# Variants of a minibinder against a DUF211 domain-containing protein

The target was a DUF211 domain-containing protein from Candidatus Lokiarchaeota archaeon.

Target sequence: MQIMGRIEFDLDVLKPHIPSNYGLAQALEEVPGVFYVQIKTDEIDQKTTSIFITIKGTEELSLEAIKEKLESMNCALHSVDRVQIDKRT

Starting binder sequence: NPNETPEERRRRKRRERLFEMTFTLGPLLNIVITVKGGELNIVARIVHPKTGEVTILTYKGIVDSDEAVIKIAEEGVKIFFALAAILEALQ

In silico complex, binder last:
């Protein structure tokens, strides 16, 4: 098995109170290439929750696919704080 | 900031935050993109795999929205993999 590259995203996301962080993490694991999801709550407002998400995956991982998954769960990608790609020659 | 609106809070946090992208292909390619305080900086270091010649490219600019940062992230990933494929084909 060859692991040629790794992609990491740190994202700032606005989420409705449902789904839970756990439910959202499970849904994000369905995105092609994902092998790691961490969600931390930043702030809880009356109708929404601001969260920080770290996602790690293979070269297959796509920010567009992550954004689409988030939108399907009524979440909004507000910012991208970090992107890291490490690929071997 | 007791009377700060959610929008004002997000703007304040964005101003204080560093956005950072780092793309690496072994010893051949390193791209660092930063946005802090609306100032965009890009530095790319490219090593020709056969000759060892090093090229350094820099760009400075302005980025004034979170949407622009998201688009830079989306396009940056695509451009990195395109460059990586070219460099790998030259090896």
């Amino acid at each position: 098995m060859q692991i040629m590259g790794r992609i990491e995203f740190d994202l700032d996301v606005l989420k409705p109170h449902i789904p839970s962080n756990y439910g959202l993490a499970q849904a994000l694991e369905e995105v092609p290439g994902v092998f790691y999801v961490q969600i931390k709550t930043d702030e809880i407002d009356q109708k929404t929750t601001s969260i920080f998400i770290t996602i790690k995956g293979t070269e297959e991982l796509s920010l567009e696919a992550i954004k689409e998954k988030l939108e399907s769960m009524n979440c909004a990608l507000h910012s991208v704080d970090r992107v890291q790609i490490d690929k071997r020659t | 900031n007791p009377n700060e609106t959610p929008e004002e809070r997000r703007r304040r946090k964005r101003r204080e935050r560093l956005f950072e992208m780092t793309f690496t292909l072994g010893p051949l390619l390193n791209i660092v993109i930063t946005v802090k305080g609306g100032e965009l900086n890009i530095v790319a270091r490219i090593v020709h795999p056969k000759t060892g010649e090093v090229t350094i490219l820099t760009y400075k600019g302005i980025v004034d929205s979170d949407e622009a940062v998201i688009k830079i992230a989306e396009e940056g990933v695509k451009i990195f993999f395109a460059l990586a494929a070219i460099l790998e084909a030259l090896q």

Binding was never measured, and every structure and outcome described here is a computed prediction.

## The second helix and its surroundings

The first variant, I70V + E88D, shortened two side chains on the binder's second helix. Ile70 had rested against target Leu77 and Ser79, and Glu88 had formed a salt bridge with target Lys87. The pair was predicted to be harmless. Val70 kept only the Ser79 contact and Asp88 lost the bridge, suggesting that the missing interactions contributed little. The starting sequence remained the working design.

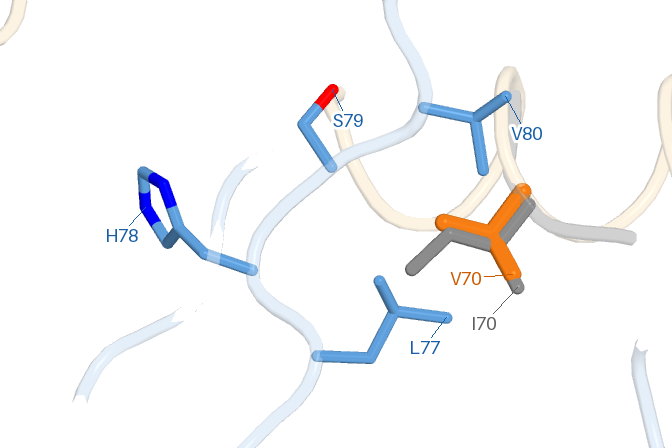
I70V beside target Leu77, His78, Ser79 and Val80, with the old side chain in gray, the new one in orange and the target in blue. The close-ups each come from a single predicted structure, whose polar contacts are dashed; the text goes by what most predictions agree on, which may be fewer bonds.

L25A + F80I altered Leu25 on the binder's first strand, which lay against target Lys87 and Thr89, and Phe80 on the second helix, which met target Ile85 and Lys87. Computed binding fell steeply, and the variant was dropped. Ala25 only grazed Lys87, Ile80 made no lasting contact, and binder Leu28 left Thr89. Thinner packing around the end of the target strand may explain the loss, though neither edit was isolated.

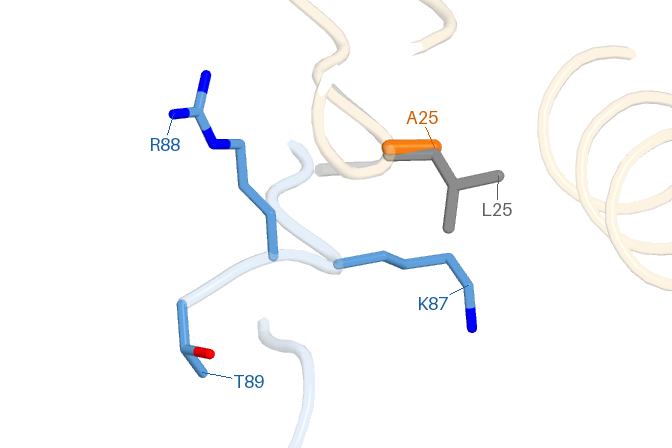
L25A with target Lys87, Arg88 and Thr89.

In F80Q + F81W, Phe80 was replaced along with its neighbor Phe81, which had touched target Ile7, Glu59, Ile85 and Lys87. This variant was predicted to destabilize the complex and was set aside. Gln80 retained only Ile85, Trp81 lost Ile7, and binder Ala84 parted from Lys87. A polar amide beside a bulkier ring probably fitted this partly nonpolar surface less well.

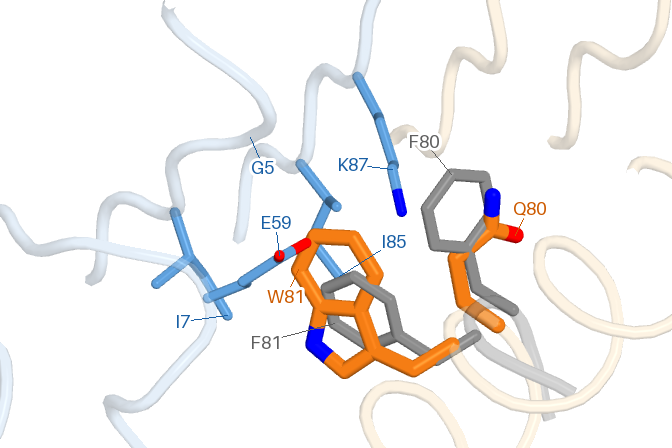
F80Q + F81W among target Ile7, Glu59, Ile85 and Lys87.

## The first helix and the nonpolar center

R9K exchanged an arginine on the binder's first helix that had formed a salt bridge with target Glu43. Computed binding held steady, and the edit was not kept. Lys9 had no persistent partner on the target, so this bridge appeared dispensable.

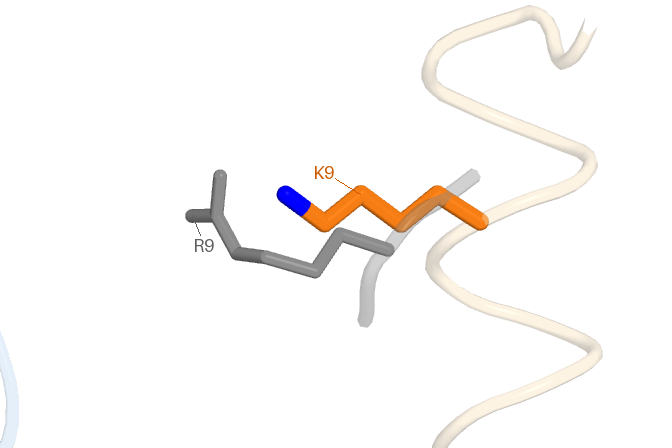
R9K, with the old binder laid onto the new pose and no target residue close enough to draw.

V77I added a methyl group to a second-helix residue that had touched only target Ile85. The edit was predicted to be helpful and entered the working design. Ile77 reached target Phe9 and Val83 as well as Ile85, and binder Glu74 gained a salt bridge with target Lys67. The longer side chain probably filled nonpolar space that valine had left open.

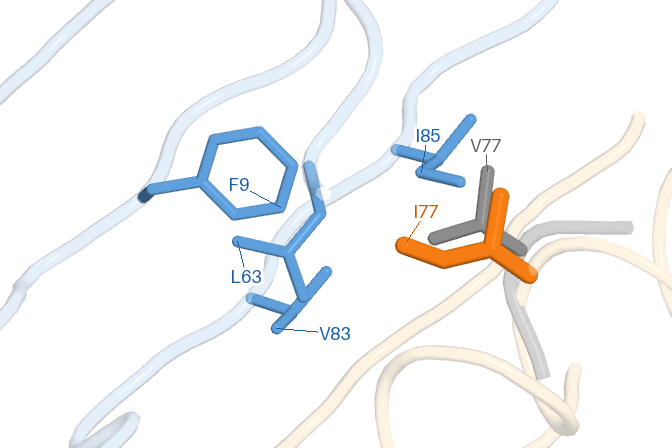
V77I among target Phe9, Leu63, Val83 and Ile85.

F80L, made on this new background, removed the binder ring that lay against target Ile85 and Lys87. There was no predicted gain or loss, and Phe80 was retained. Leu80 made no steady contact, while binder Arg14 picked up a hydrogen bond to target His78. The ring thus seemed inessential, hinting that the earlier losses owed something to the edits at positions 25 and 81.

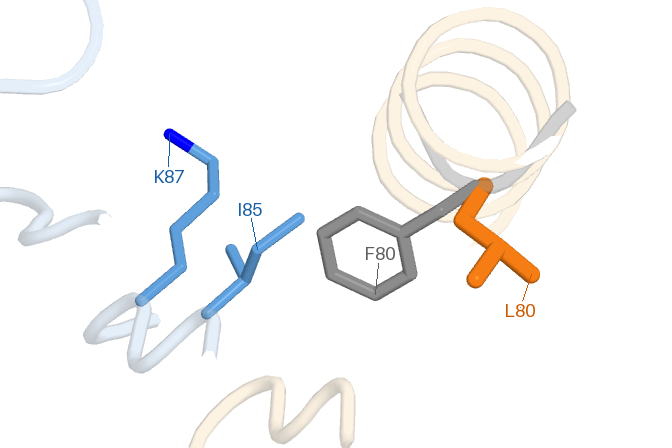
F80L beside target Ile85 and Lys87.

## The paired strand and the flanking helices

F19Y + M21F changed the binder's first strand, which paired with the target through backbone hydrogen bonds. Phe19 had contacted target Val80 and Asp81, and Met21 had contacted target Val83. Computed binding went up, and both edits were carried forward. Phe21 spread across target Val80, Arg82 and Val83, whereas Tyr19 only brushed target Ser79, Val80 and Asp81. Binder Ile77 also reached target Leu63. Broader packing by the rigid Phe21 ring was a plausible cause, although it was never tested alone.

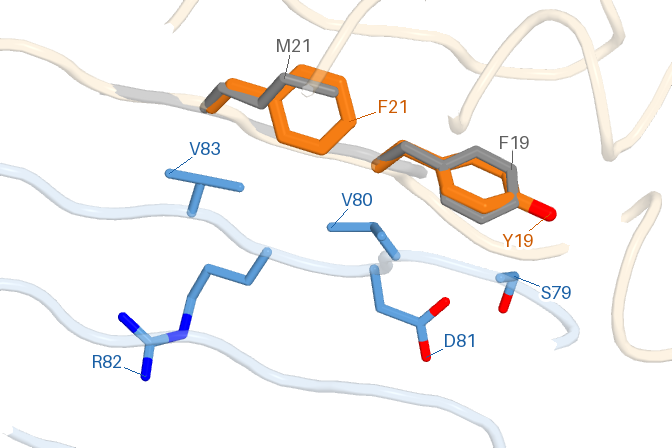
F19Y + M21F along target Ser79 to Val83.

R9L + T22K replaced binder Arg9, the partner of target Glu43, and binder Thr22, whose backbone bonded to target Val83 and Ile85. The combination was predicted to be harmless but was not adopted. Leu9 lost the salt bridge, and Lys22 preserved the strand pairing, as might be expected for bonds that do not involve the side chain.

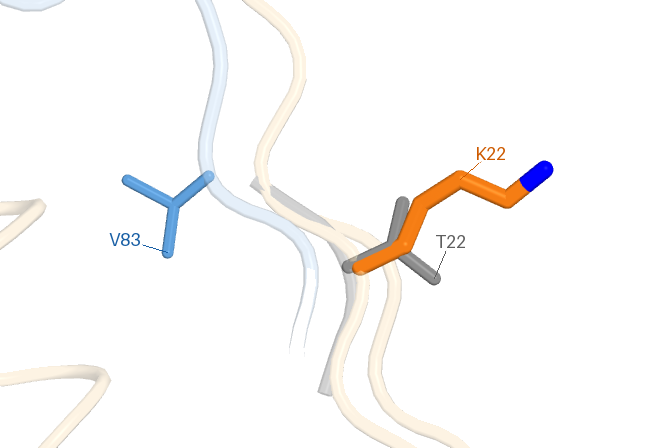
T22K next to target Val83.

R10Y + L25I involved Arg10 on the first helix, then without a stable target contact, and Leu25, which sat against target Lys87 and Thr89. The result was a predicted loss, so the working design stood. Tyr10 lay against target His78 and bonded to its backbone, and Ile25 kept leucine's partners. However, binder Gly26 lost its backbone hydrogen bond to Lys87, and the Leu28 contact and Glu88 salt bridge also disappeared. Isoleucine branches close to the backbone and may have disturbed the end of the strand, though Tyr10 could have contributed.

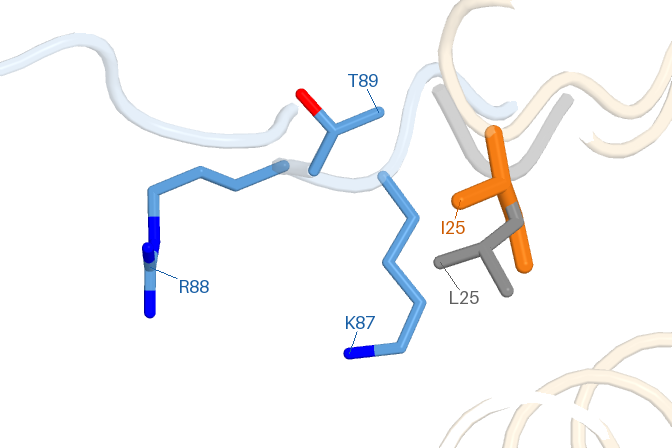
L25I with target Lys87, Arg88 and Thr89.

In K13H + I77M, the first-helix lysine had formed salt bridges with target Asp42 and Glu43, and the isoleucine had nestled among target Phe9, Leu63, Val83 and Ile85. Computed binding was essentially unchanged, and neither edit was kept. His13 merely skimmed target Asp12, while Met77 held all of isoleucine's partners. The site apparently accepted either nonpolar side chain larger than valine.

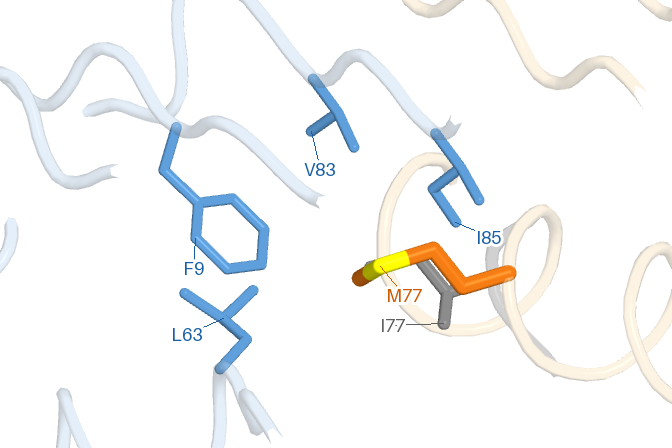
I77M among target Phe9, Leu63, Val83 and Ile85.

## The two ends of the strand pairing

Y19K + I70N replaced binder Tyr19, in light contact with target Ser79 to Asp81, and binder Ile70, which then rested on target Ser79 and Val80. The variant was predicted to stabilize the complex and became the working design. Asn70 kept those contacts and added hydrogen bonds to the backbone of target His78 and Val80. Lys19 settled against Asp81, and binder Arg14 and Arg17 rearranged their contacts. Satisfying exposed backbone groups may have helped, as may a positive charge near the aspartate, but the two effects were not separated.

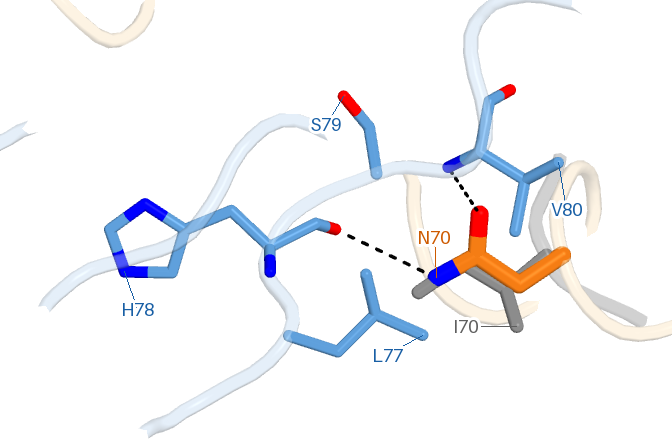
I70N beside target Leu77, His78, Ser79 and Val80.

T22V + L25Y revisited Thr22, paired through its backbone with target Val83 and Ile85, and Leu25, beside target Lys87 and Thr89. The predicted effect was neutral, and the variant was not retained. Val22 maintained the pairing, and Tyr25 extended to target Arg88, perhaps offsetting the loss of the binder's Leu28 contact and Glu88 salt bridge.

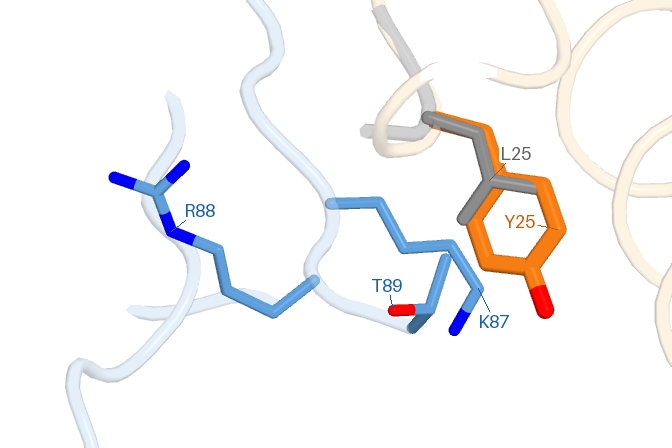
L25Y with target Lys87, Arg88 and Thr89.

K19R + A85E changed Lys19, which leaned on target Asp81, and Ala85, a second-helix residue with no regular target partner. Computed binding stayed level, leaving the working design as it was. Arg19 added a hydrogen bond to target Ser79, and Glu85 remained unengaged. The new bond may have been worth little more than the bonds to water it replaced.

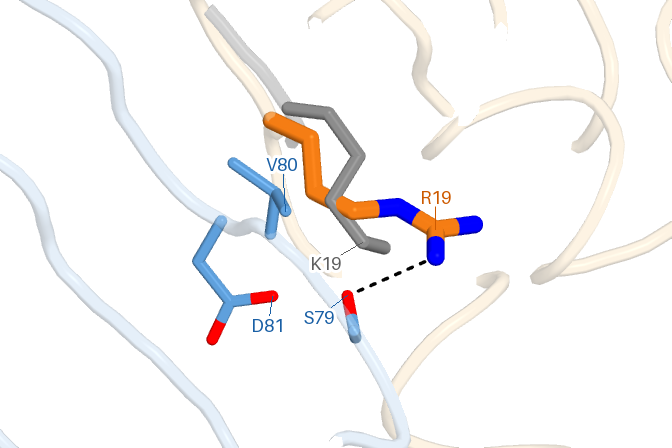
K19R near target Ser79, Val80 and Asp81.

K19R + Q91K combined the same edit with one at the binder's terminal glutamine, which had grazed target Thr89. This pair was also predicted to be harmless and was not carried forward. Arg19 again bonded to target Ser79, and Lys91 stayed at the fringe. Binder Arg14 gained a salt bridge with target Asp12 while Glu88 lost its own, possibly an even trade.

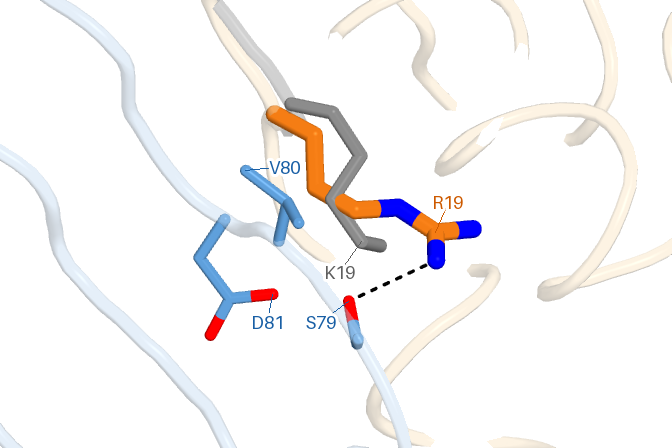
K19R alongside target Ser79, Val80 and Asp81.

E88D alone shortened the binder glutamate that paired with target Lys87. Computed binding scarcely moved, and Glu88 stayed. Asp88 made no sustained contact, supporting the inference that this peripheral salt bridge mattered little.

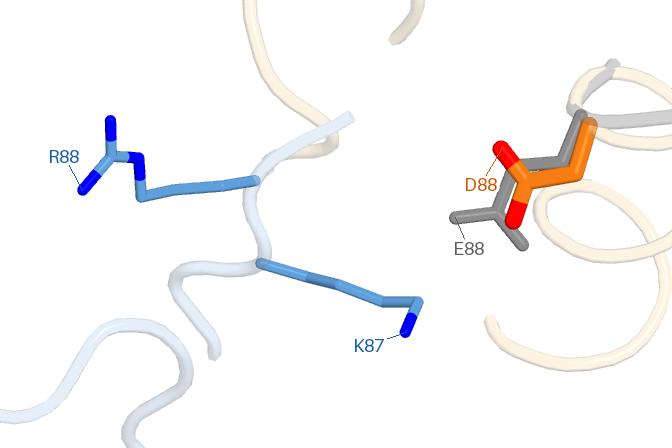
E88D near target Lys87 and Arg88.

K19R + L25F altered both ends of the first strand, where Lys19 met target Asp81 and Leu25 met target Lys87 and Thr89. Neither a gain nor a loss was predicted, and the working design was unchanged. Arg19 bonded to target Ser79, and Phe25 added target Arg88 as binder Leu28 left Thr89. Like tyrosine, phenylalanine seemed an adequate substitute for leucine.

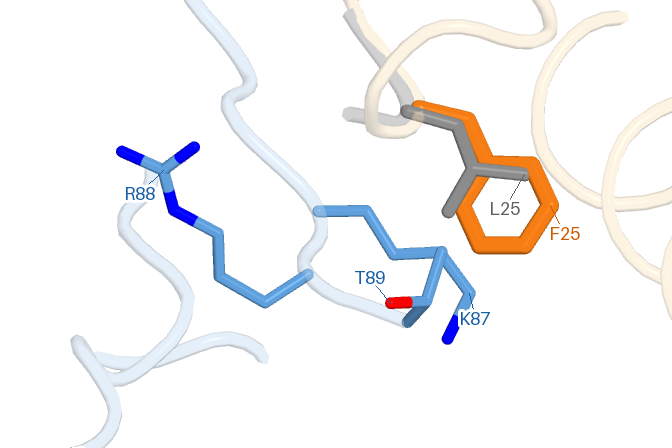
L25F with target Lys87, Arg88 and Thr89.

E88Q removed the charge from the binder's salt-bridge partner for target Lys87. It was predicted to be harmless and was not adopted. Gln88 lightly touched target Lys87, Arg88 and Thr89, so a negative charge appeared unnecessary there.

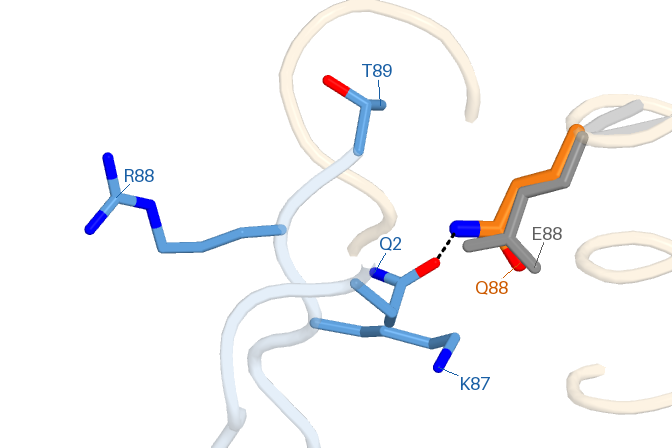
E88Q among target Gln2, Lys87, Arg88 and Thr89.

## The interface as a whole

The best design was the one reached with Y19K + I70N. It differed from the start by F19K + M21F + I70N + V77I, showed a large predicted gain in binding, and had a confidently modelled interface.

Final binder sequence: NPNETPEERRRRKRRERLKEFTFTLGPLLNIVITVKGGELNIVARIVHPKTGEVTILTYKGIVDSDEAVNKIAEEGIKIFFALAAILEALQ

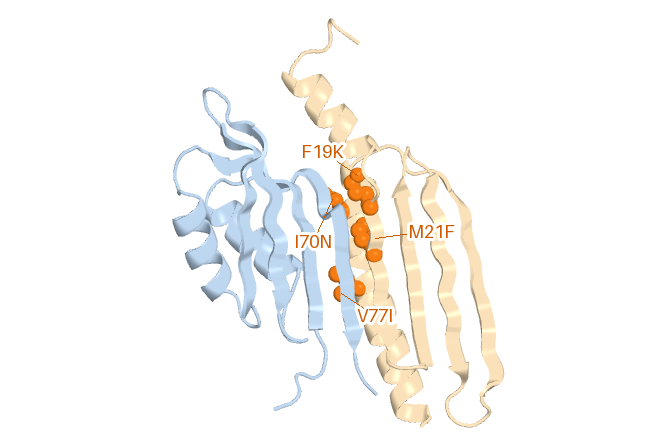
The whole final complex, with the target in pale blue, the binder in pale orange and the side chains that differ from the start as orange spheres.

The predictions favored a binder whose residues 20, 22, 24 and 26 paired through the backbone with target Asp81, Val83, Ile85 and Lys87. Beside that pairing, they favored nonpolar cover for target Val80, Val83 and Ile85, supplied by binder Phe21, Phe23, Ala73 and Phe81, with isoleucine or methionine at position 77. Near target His78 to Asp81, the preferred combination was polar: Asn70 bonding to the target backbone, with lysine or arginine at position 19. At the other end, position 25 accommodated leucine, phenylalanine or tyrosine against target Lys87 and Thr89.

The salt bridges from binder positions 9, 13 and 88 could each be lost at little predicted cost, position 22 accepted varied side chains, and position 80 tolerated leucine. The predictions disfavored alanine or isoleucine at 25, isoleucine or glutamine at 80, tryptophan at 81 and tyrosine at 10, although each was seen only in a pair of edits. All of those pairs eroded contacts around target Lys87, suggesting that the packing and backbone pairing there should be preserved.